User: The target is PqiC, a membrane integrity-associated transporter subunit from Lichenicoccus roseus.

Its sequence: MGATRGYREQPARPVGGGVLAAWPGRGSRPQPAAAADGARTVRGRWLLLAALLAGCAPPVPRLYLIAPPAATLPAVQADTVLEVPRLRIPDYLDTRDIQVRDAGSVLSASPTGRWASRLSDQLTDALVADLQPVHPELQVTRSTLGSSRRERLLVDLDILELSRDGNAVAQARWSLERPGRPDLMMQTRLSLRGDNASDAGVLETLRALMAQLAGRIRFPAG

My starting nanobody: QVQLVESGGGLVQAGGSLRLSCAASERTVILYGMGWFRQAPGKEREFVAAISSSGGITDYADSVKGRFTISRDNNKNTISLQMNSLKPEDTAVYYCAAAYWLGGPLSLSDVEHWGQGTQVTVSS

Co-folded model of the target and the binder:
């Protein structure tokens, strides 16, 4: 969010400007002779004001990760690999901006936080983290490195909407590809309510949606 | 489908204790926050206690704070409710519940899976 950087102090006349009036060294007052500069140049004074205003730096947004820390994930000792490629999500959401739907059709980005990487990567990492402890018979990974015992889980989120009022809805389709078996295709609607008015609340809402999705993804025996 | 089965209910005198247990049919339950609700005859089902999927966050109805303790064992796919200092007004059918819970108020509409319930009766 760069809005706070953007105001260029015109040569302002004093804009908030009391602080810059005259602090160290109270020399004699400049004469305000007509046109202020006592018949001297006014430009020198405005250059000093402009220099003072150029020193403000905007706050740095906080970066968020959706998946839990790697140290909390279980050790994996399975021969069969479940590859989970990056989730497909709506293009307008696949940025680092933390975005929430306001009333009507407005989408607002957080001024205080961003995802550490594009949202599709964050959601994929979260889904992998949720699936791993539930399926100890599989090594759940995004890695494409080879294994002869490899299954693939493809996931599309056709709809993903978080409203500032707390509503969260997603429409997911997923397929499971296994060697020598027909593909399984399923879809599901995900919904819950969360605190979508804060960065941490949006994080927790997305984390919960991925847990809900992980709970709906079933692997049939055989 | 996750199936939830409660046990541990029964008849107890006021001031006594009971421990309710809820067993889940599938390991996917570890992704859920879990809770207990109760329903007295002629009344609406009401929230009692909830615990997050990791066990790190708990919440209790004001009427049971300090007397009831919720816990979970994800290795056994179970949750428990230790009920101490029981009162006649605690008499109800107690239901185990699974929901994607983020802390805060847990409403009936948030629950994805319910157990069948277990009767707790507290005599005076």
């Amino acid at each position: 969010m760069g809005a706070t950087r953007g105001y260029r102090e015109q040569p302002a006349r004093p804009v908030g400007g009391g602080v810059l009036a005259a602090w160290p060294g109270r020399g004699s007052r400049p004469q305000p002779a007509a046109a202020a500069d006592g018949a001297r140049t006014v430009r020198g004074r405005w250059l000093l004001l402009a220099a003072l205003l150029a020193g403000c730096a905007p706050p740095v947004p906080r970066l968020y990760l959706i998946a839990p820390p790697a140290a909390t994930l279980p050790a994996v000792q399975a021969d069969t690999v479940l590859e989970v490629p990056r989730l497909r999500i709506p293009d307008y959401l696949d940025t680092r901006d933390i975005q929430v739907r306001d009333a009507g059709s407005v989408l607002s980005a957080s001024p205080t936080g961003r995802w550490a990487s594009r949202l599709s990567d964050q959601l994929t990492d979260a889904l992998v983290a949720d699936l791993q402890p539930v399926h100890p018979e599989l090594q759940v990974t995004r890695s494409t490195l080879g294994s002869s015992r490899r299954e693939r889980l493809l996931v599309d989120l056709d709809i993903l909407e978080l409203s500032r009022d707390g509503n969260a809805v997603a429409q997911a389709r997923w397929s499971l590809e296994r060697p020598g078996r027909p593909d399984l295709m399923m879809q599901t609607r995900l919904s819950l309510r969360g605190d979508n008015a804060s960065d941490a609340g949006v994080l927790e809402t997305l984390r919960a949606l991925m847990a809900q999705l992980a709970g709906r993804i079933r692997f049939p025996a055989g | 489908q996750v199936q939830l089965v409660e046990s541990g209910g029964g008849l107890v005198q006021a001031g006594g204790s009971l421990r309710l247990s809820c067993a889940a049919s599938e390991r996917t339950v570890i992704l859920y926050g879990m809770g207990w609700f109760r329903q007295a005859p002629g009344k609406e089902r009401e929230f009692v206690a909830a615990i997050s999927s990791s066990g790190g966050i708990t919440d209790y109805a004001d009427s049971v704070k300090g007397r009831f303790t919720i816990s979970r064992d994800n290795n056994k796919n179970t949750i428990s409710l230790q009920m101490n200092s029981l009162k006649p007004e605690d008499t109800a059918v107690y239901y185990c519940a699974a929901a994607y819970w983020l802390g805060g108020p847990l409403s009936l509409s948030d629950v994805e899976h319910w157990g069948q319930g277990t009767q707790v009766t507290v005599s005076s």

What does the site look like?

Reply: It is largely helical, with adjoining strand and loop residues. Numbering is sequential along each chain, not an antibody scheme. In the binder's CDR1, L31 rests against target D130, V134 and A214, and I30 against P133 and V134. Binder R27 hydrogen-bonds to target P133's backbone, while binder E26 forms a salt bridge with target R218. In CDR3, Y100 covers target A211 and Q212, and L102 meets target E204 and A208. All structures and binding effects here are computed, not measured.

User: Say we engineer I30M/L31N, that is I30->M/L31->N, into the binder. Gain, loss, or no real change?

Reply: A predicted loss. Both original side chains touch target V134, and the variant has no reliable placement. Polar asparagine may suit that greasy patch poorly, though either mutation could be responsible.

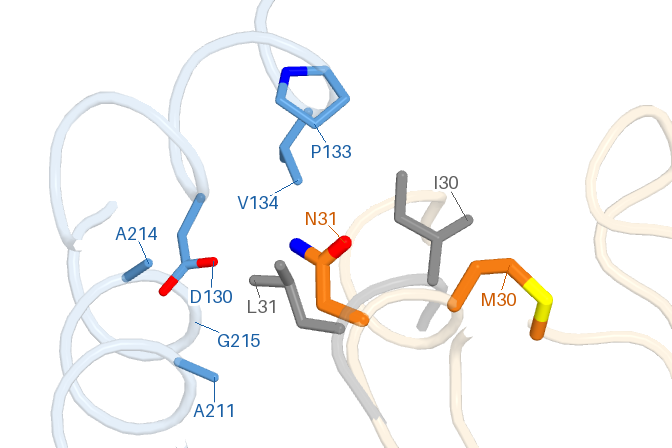
I30->M/L31->N overlaid on the parent pose near target P133 and V134, with old side chains gray, new ones orange and target residues blue. The close-ups each come from a single predicted structure, whose polar contacts are dashed; the text follows the consensus of the predictions, so the two can differ.

User: Suppose someone swaps in Y32->F. Is that an upgrade?

Reply: No, a predicted downgrade. This CDR1 tyrosine has no stable target contact, so contacts don't explain why removing its hydroxyl leaves the docking uncertain.

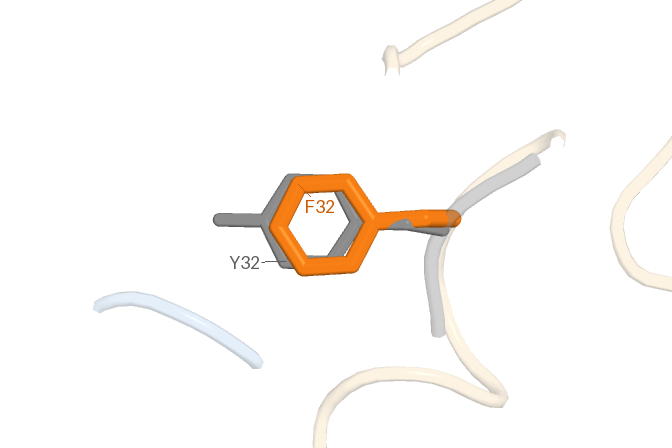
Y32->F, with no target residue close enough to draw.

User: So if I introduce I30->Y/L31->Y, does binding go down?

Reply: Yes, it is expected to drop. No dependable pose remains; perhaps two bulky rings crowd the patch around target V134.

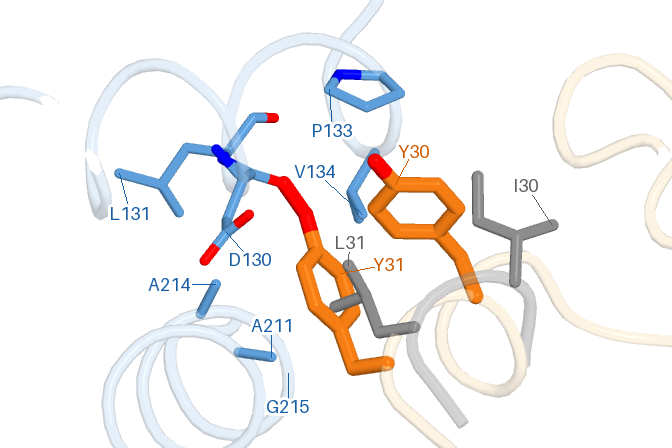
I30->Y/L31->Y near target D130, P133 and V134.

User: Would I30->E/L102->Y make the binder better?

Reply: Probably not; it looks worse, with no clear docking. Charge beside target P133 and V134, or a larger ring beside E204 and A208, could disturb the packing.

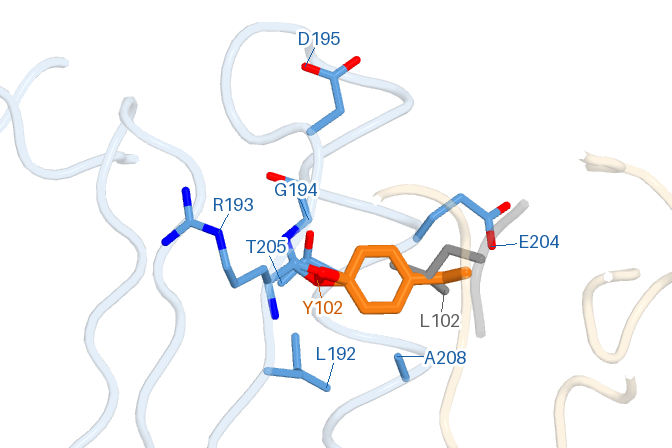
L102->Y near target E204, T205 and A208.

User: Say we try L31->R/L106->V. Gain, loss, or neither?

Reply: A computed loss, without a settled pose. CDR3's L106 has no lasting contact, so I suspect the charged arginine facing target V134, but the pair doesn't isolate it.

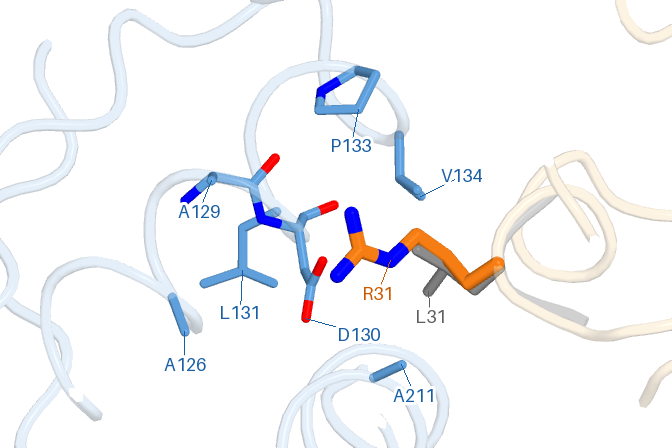
L31->R overlaid on the parent pose near target D130 and V134.

User: Would swapping in S52->P/G104->R be an upgrade?

Reply: Yes, a large predicted upgrade, and this becomes the parent sequence. Neither position consistently touches the target before or after, so contacts give no explanation. Adding proline to CDR2 or removing glycine from CDR3 might stiffen the loops.

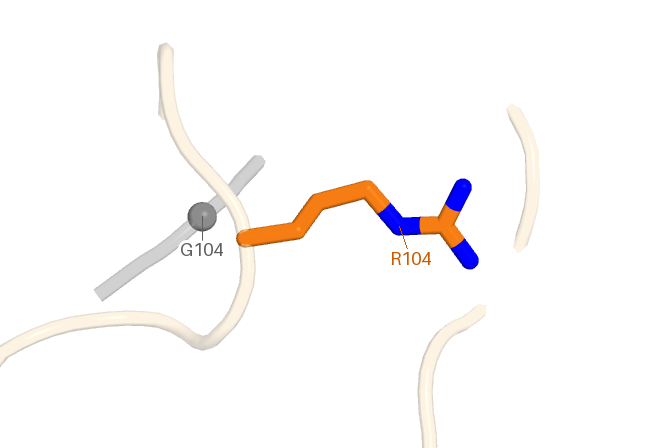
G104->R, with no target residue within drawing range.

User: If I introduce L31->V/L102->E, does binding go down?

Reply: Yes, predicted binding drops sharply, and the placement becomes unreliable. Shorter valine may underfill the space by target V134, while glutamate brings charge to a nonpolar contact with target A208.

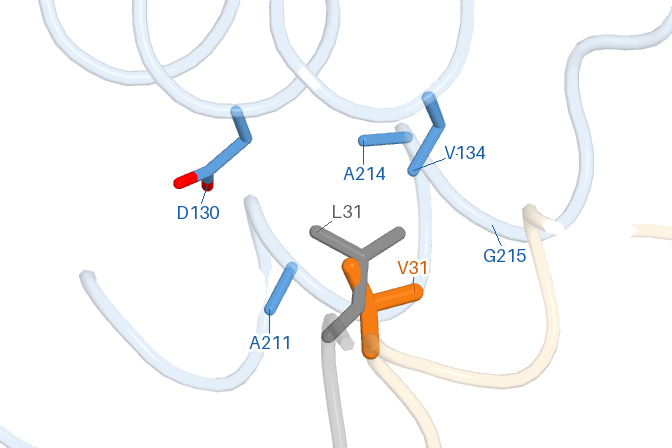
L31->V near target D130, V134 and A214.

User: Would R27->K/L31->F improve the binder?

Reply: Probably not; it looks far worse and lacks a credible pose. Lysine may not reproduce arginine's hydrogen bond to target P133, and phenylalanine may fit leucine's spot poorly.

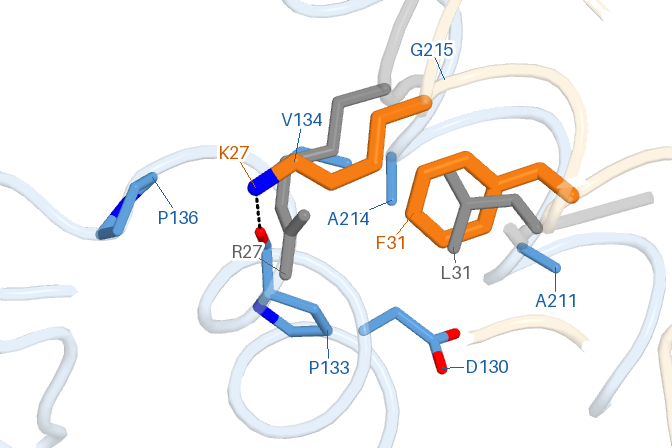
R27->K/L31->F near target P133, V134 and P136.

User: Say we engineer in I30->S/P52->S. Gain, loss, or no change?

Reply: A modelled loss. Small, polar S30 only grazes target P133, and position 52 still lacks steady contact. The binder shifts: L31 gains target A211, but E26 loses its salt bridge and R27 its hold on target P133 and V134. Undoing the proline may also contribute.

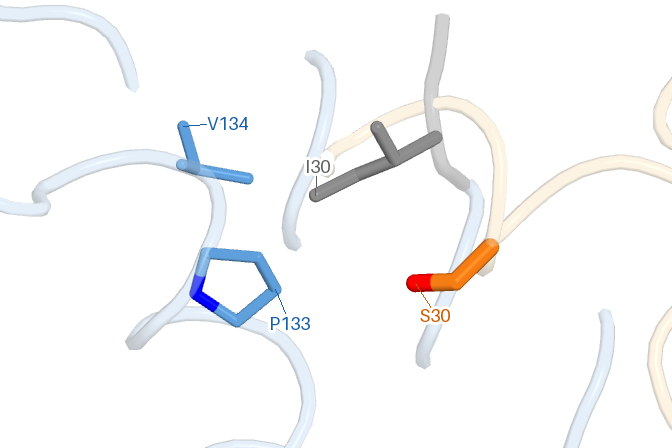
I30->S beside target P133 and V134.

User: Suppose we swap in Y100->T. An upgrade?

Reply: No, a large predicted downgrade, leaving no trustworthy pose. Threonine is probably too short to replace the ring lying across target A211 and Q212.

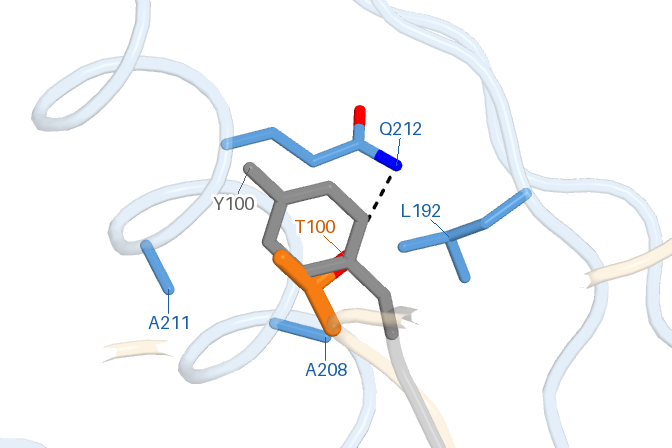
Y100->T near target A211 and Q212.

User: If I introduce V111->I, does binding fall?

Reply: No, it is predicted to rise, and the mutation joins the parent sequence. Neither side chain at this CDR3 position holds a target contact, suggesting an indirect effect. The binder repositions, bringing S54 against target P68 and W101 against target R193 and G194. It gives up E26's salt bridge, I30's contact with target V134 and L102's with target A208.

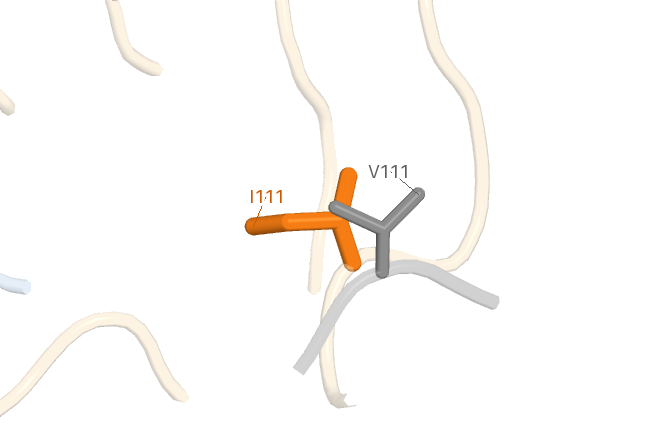
V111->I, with no target residue near enough to show.

User: Would I57->F/Y100->F make it better?

Reply: Probably not; it looks worse. F100 still covers target A211 and Q212, CDR2's position 57 stays without stable contact, and a shift returns I30 to target V134. Those contacts don't explain the decline; the missing hydroxyl or the new ring at 57 might.

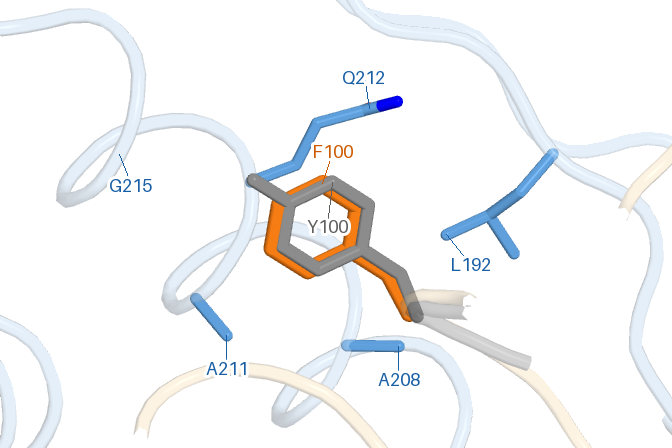
Y100->F near target L192, A211 and Q212.

User: Say we add Y32->F/L108->Q. Gain, loss, or neither?

Reply: A predicted gain, and both enter the parent sequence. Neither position engages the target steadily, but the pose moves. Binder E26 regains target R218 and binder R104 hydrogen-bonds to target R193's backbone, while W101 leaves target R193 through D195. Y32->F alone hurts in the starting design, so either L108->Q or the changed background probably matters.

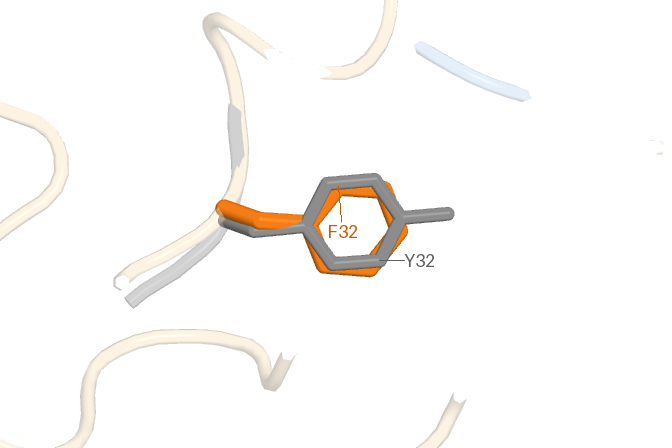
Y32->F, with no target residue in drawing range.

User: Would G103->S/R104->G be an upgrade?

Reply: No, a steep computed downgrade. Position 103 loses its faint touch on target E204, and 104 its hydrogen bond to target R193. New packing, I30 on target V134 and L102 on target T205 and A208, doesn't compensate. Losing arginine is a plausible cause, though serine could also reshape the loop.

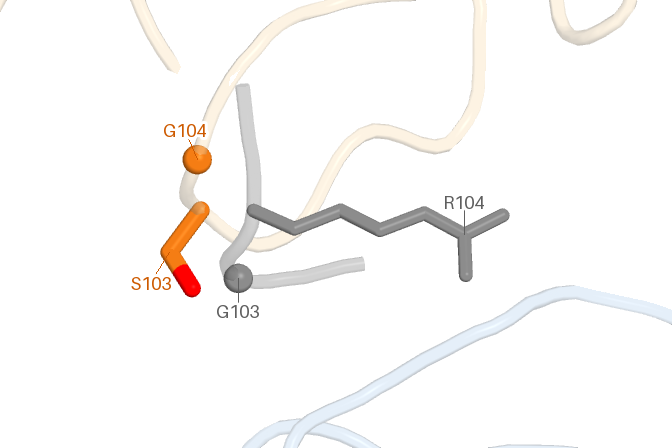
G103->S/R104->G, with the parent overlaid on the new pose and no target residue close enough to draw.

User: If I introduce L31->I/S54->I, does binding go down?

Reply: Yes, predicted binding falls a long way, with no convincing pose. Isoleucine branches nearer the backbone than leucine and may fit differently against target V134; at 54, it may crowd target P68.

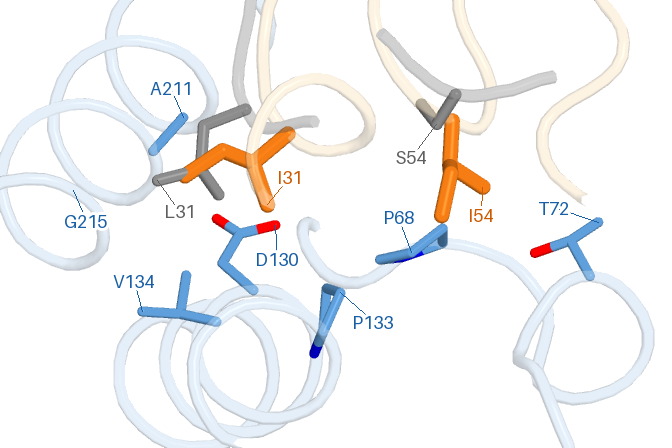
L31->I/S54->I near target P68, D130 and V134.

User: Would Y100->T/S109->D make the binder better?

Reply: Probably not; it looks much worse, and the docking is unresolved. Y100 now lies against target L192, A211 and Q212, whereas S109 has no persistent contact. Y100->T alone is already damaging, making it the likely cause.

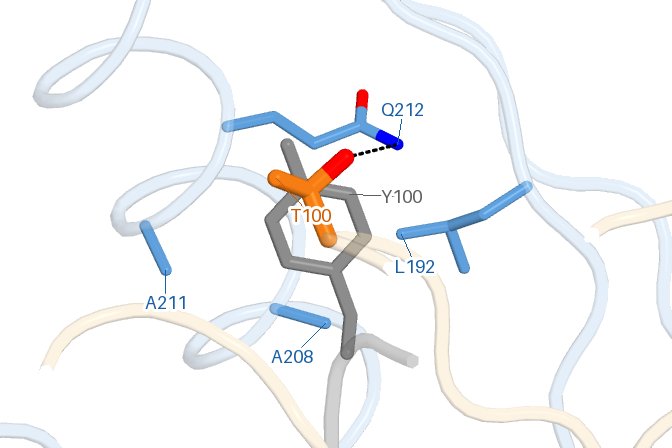
Y100->T beside target L192, A211 and Q212.

User: Say we engineer in Y100->L. Gain, loss, or no real change?

Reply: A large predicted loss, with no secure placement. Hydrophobicity alone seems insufficient against target L192, A211 and Q212; the ring's reach and flat face probably matter.

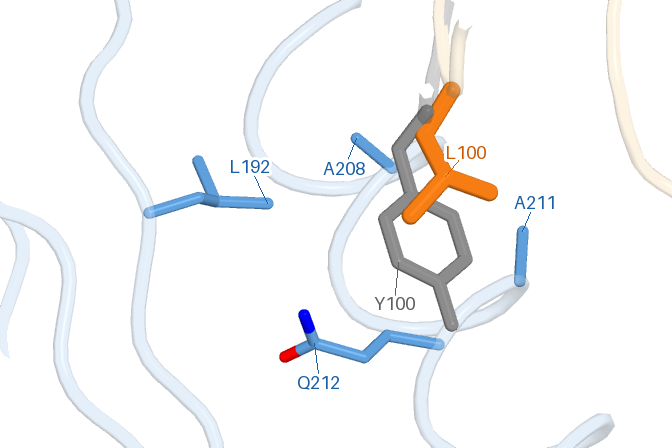
Y100->L near target L192, A211 and Q212.

User: Which design comes out best overall?

Reply: The one carrying Y32->F/S52->P/G104->R/L108->Q/V111->I. It is predicted to be far better than the start, with a confidently modelled interface.

Its sequence: QVQLVESGGGLVQAGGSLRLSCAASERTVILFGMGWFRQAPGKEREFVAAIPSSGGITDYADSVKGRFTISRDNNKNTISLQMNSLKPEDTAVYYCAAAYWLGRPLSQSDIEHWGQGTQVTVSS

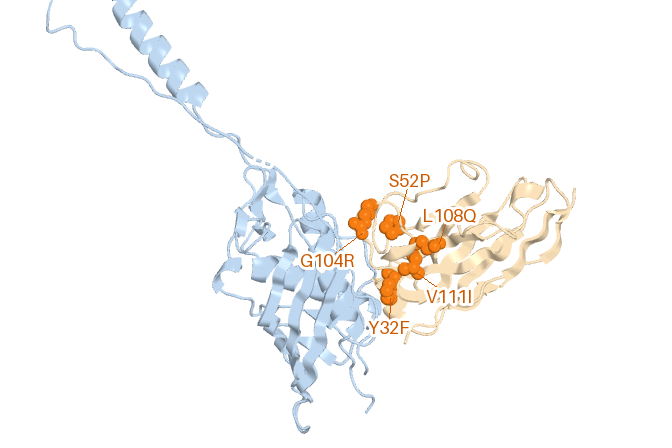
The final complex, with the target pale blue, the binder pale orange and side chains that differ from the start as orange spheres.

User: So what does this target want from a binder?

Reply: The predictions favor leucine at binder position 31, against target D130, V134 and A214, and tyrosine at 100, against target L192, A211 and Q212. Around these, they favor nonpolar I30 on target P133, small S54 on target P68, acidic E26 opposite target R218, and arginines at 27 and 104 reaching the target backbone at P133 and R193. They also favor retaining F32, P52, Q108 and I111, which lack steady contacts, though only I111 shows a benefit on its own.

They argue against threonine or leucine at 100. Every variant replacing I30 or L31 also fares worse, even with similar side chains, as does the one removing R104, but those mutations all come in pairs, so their individual costs remain uncertain.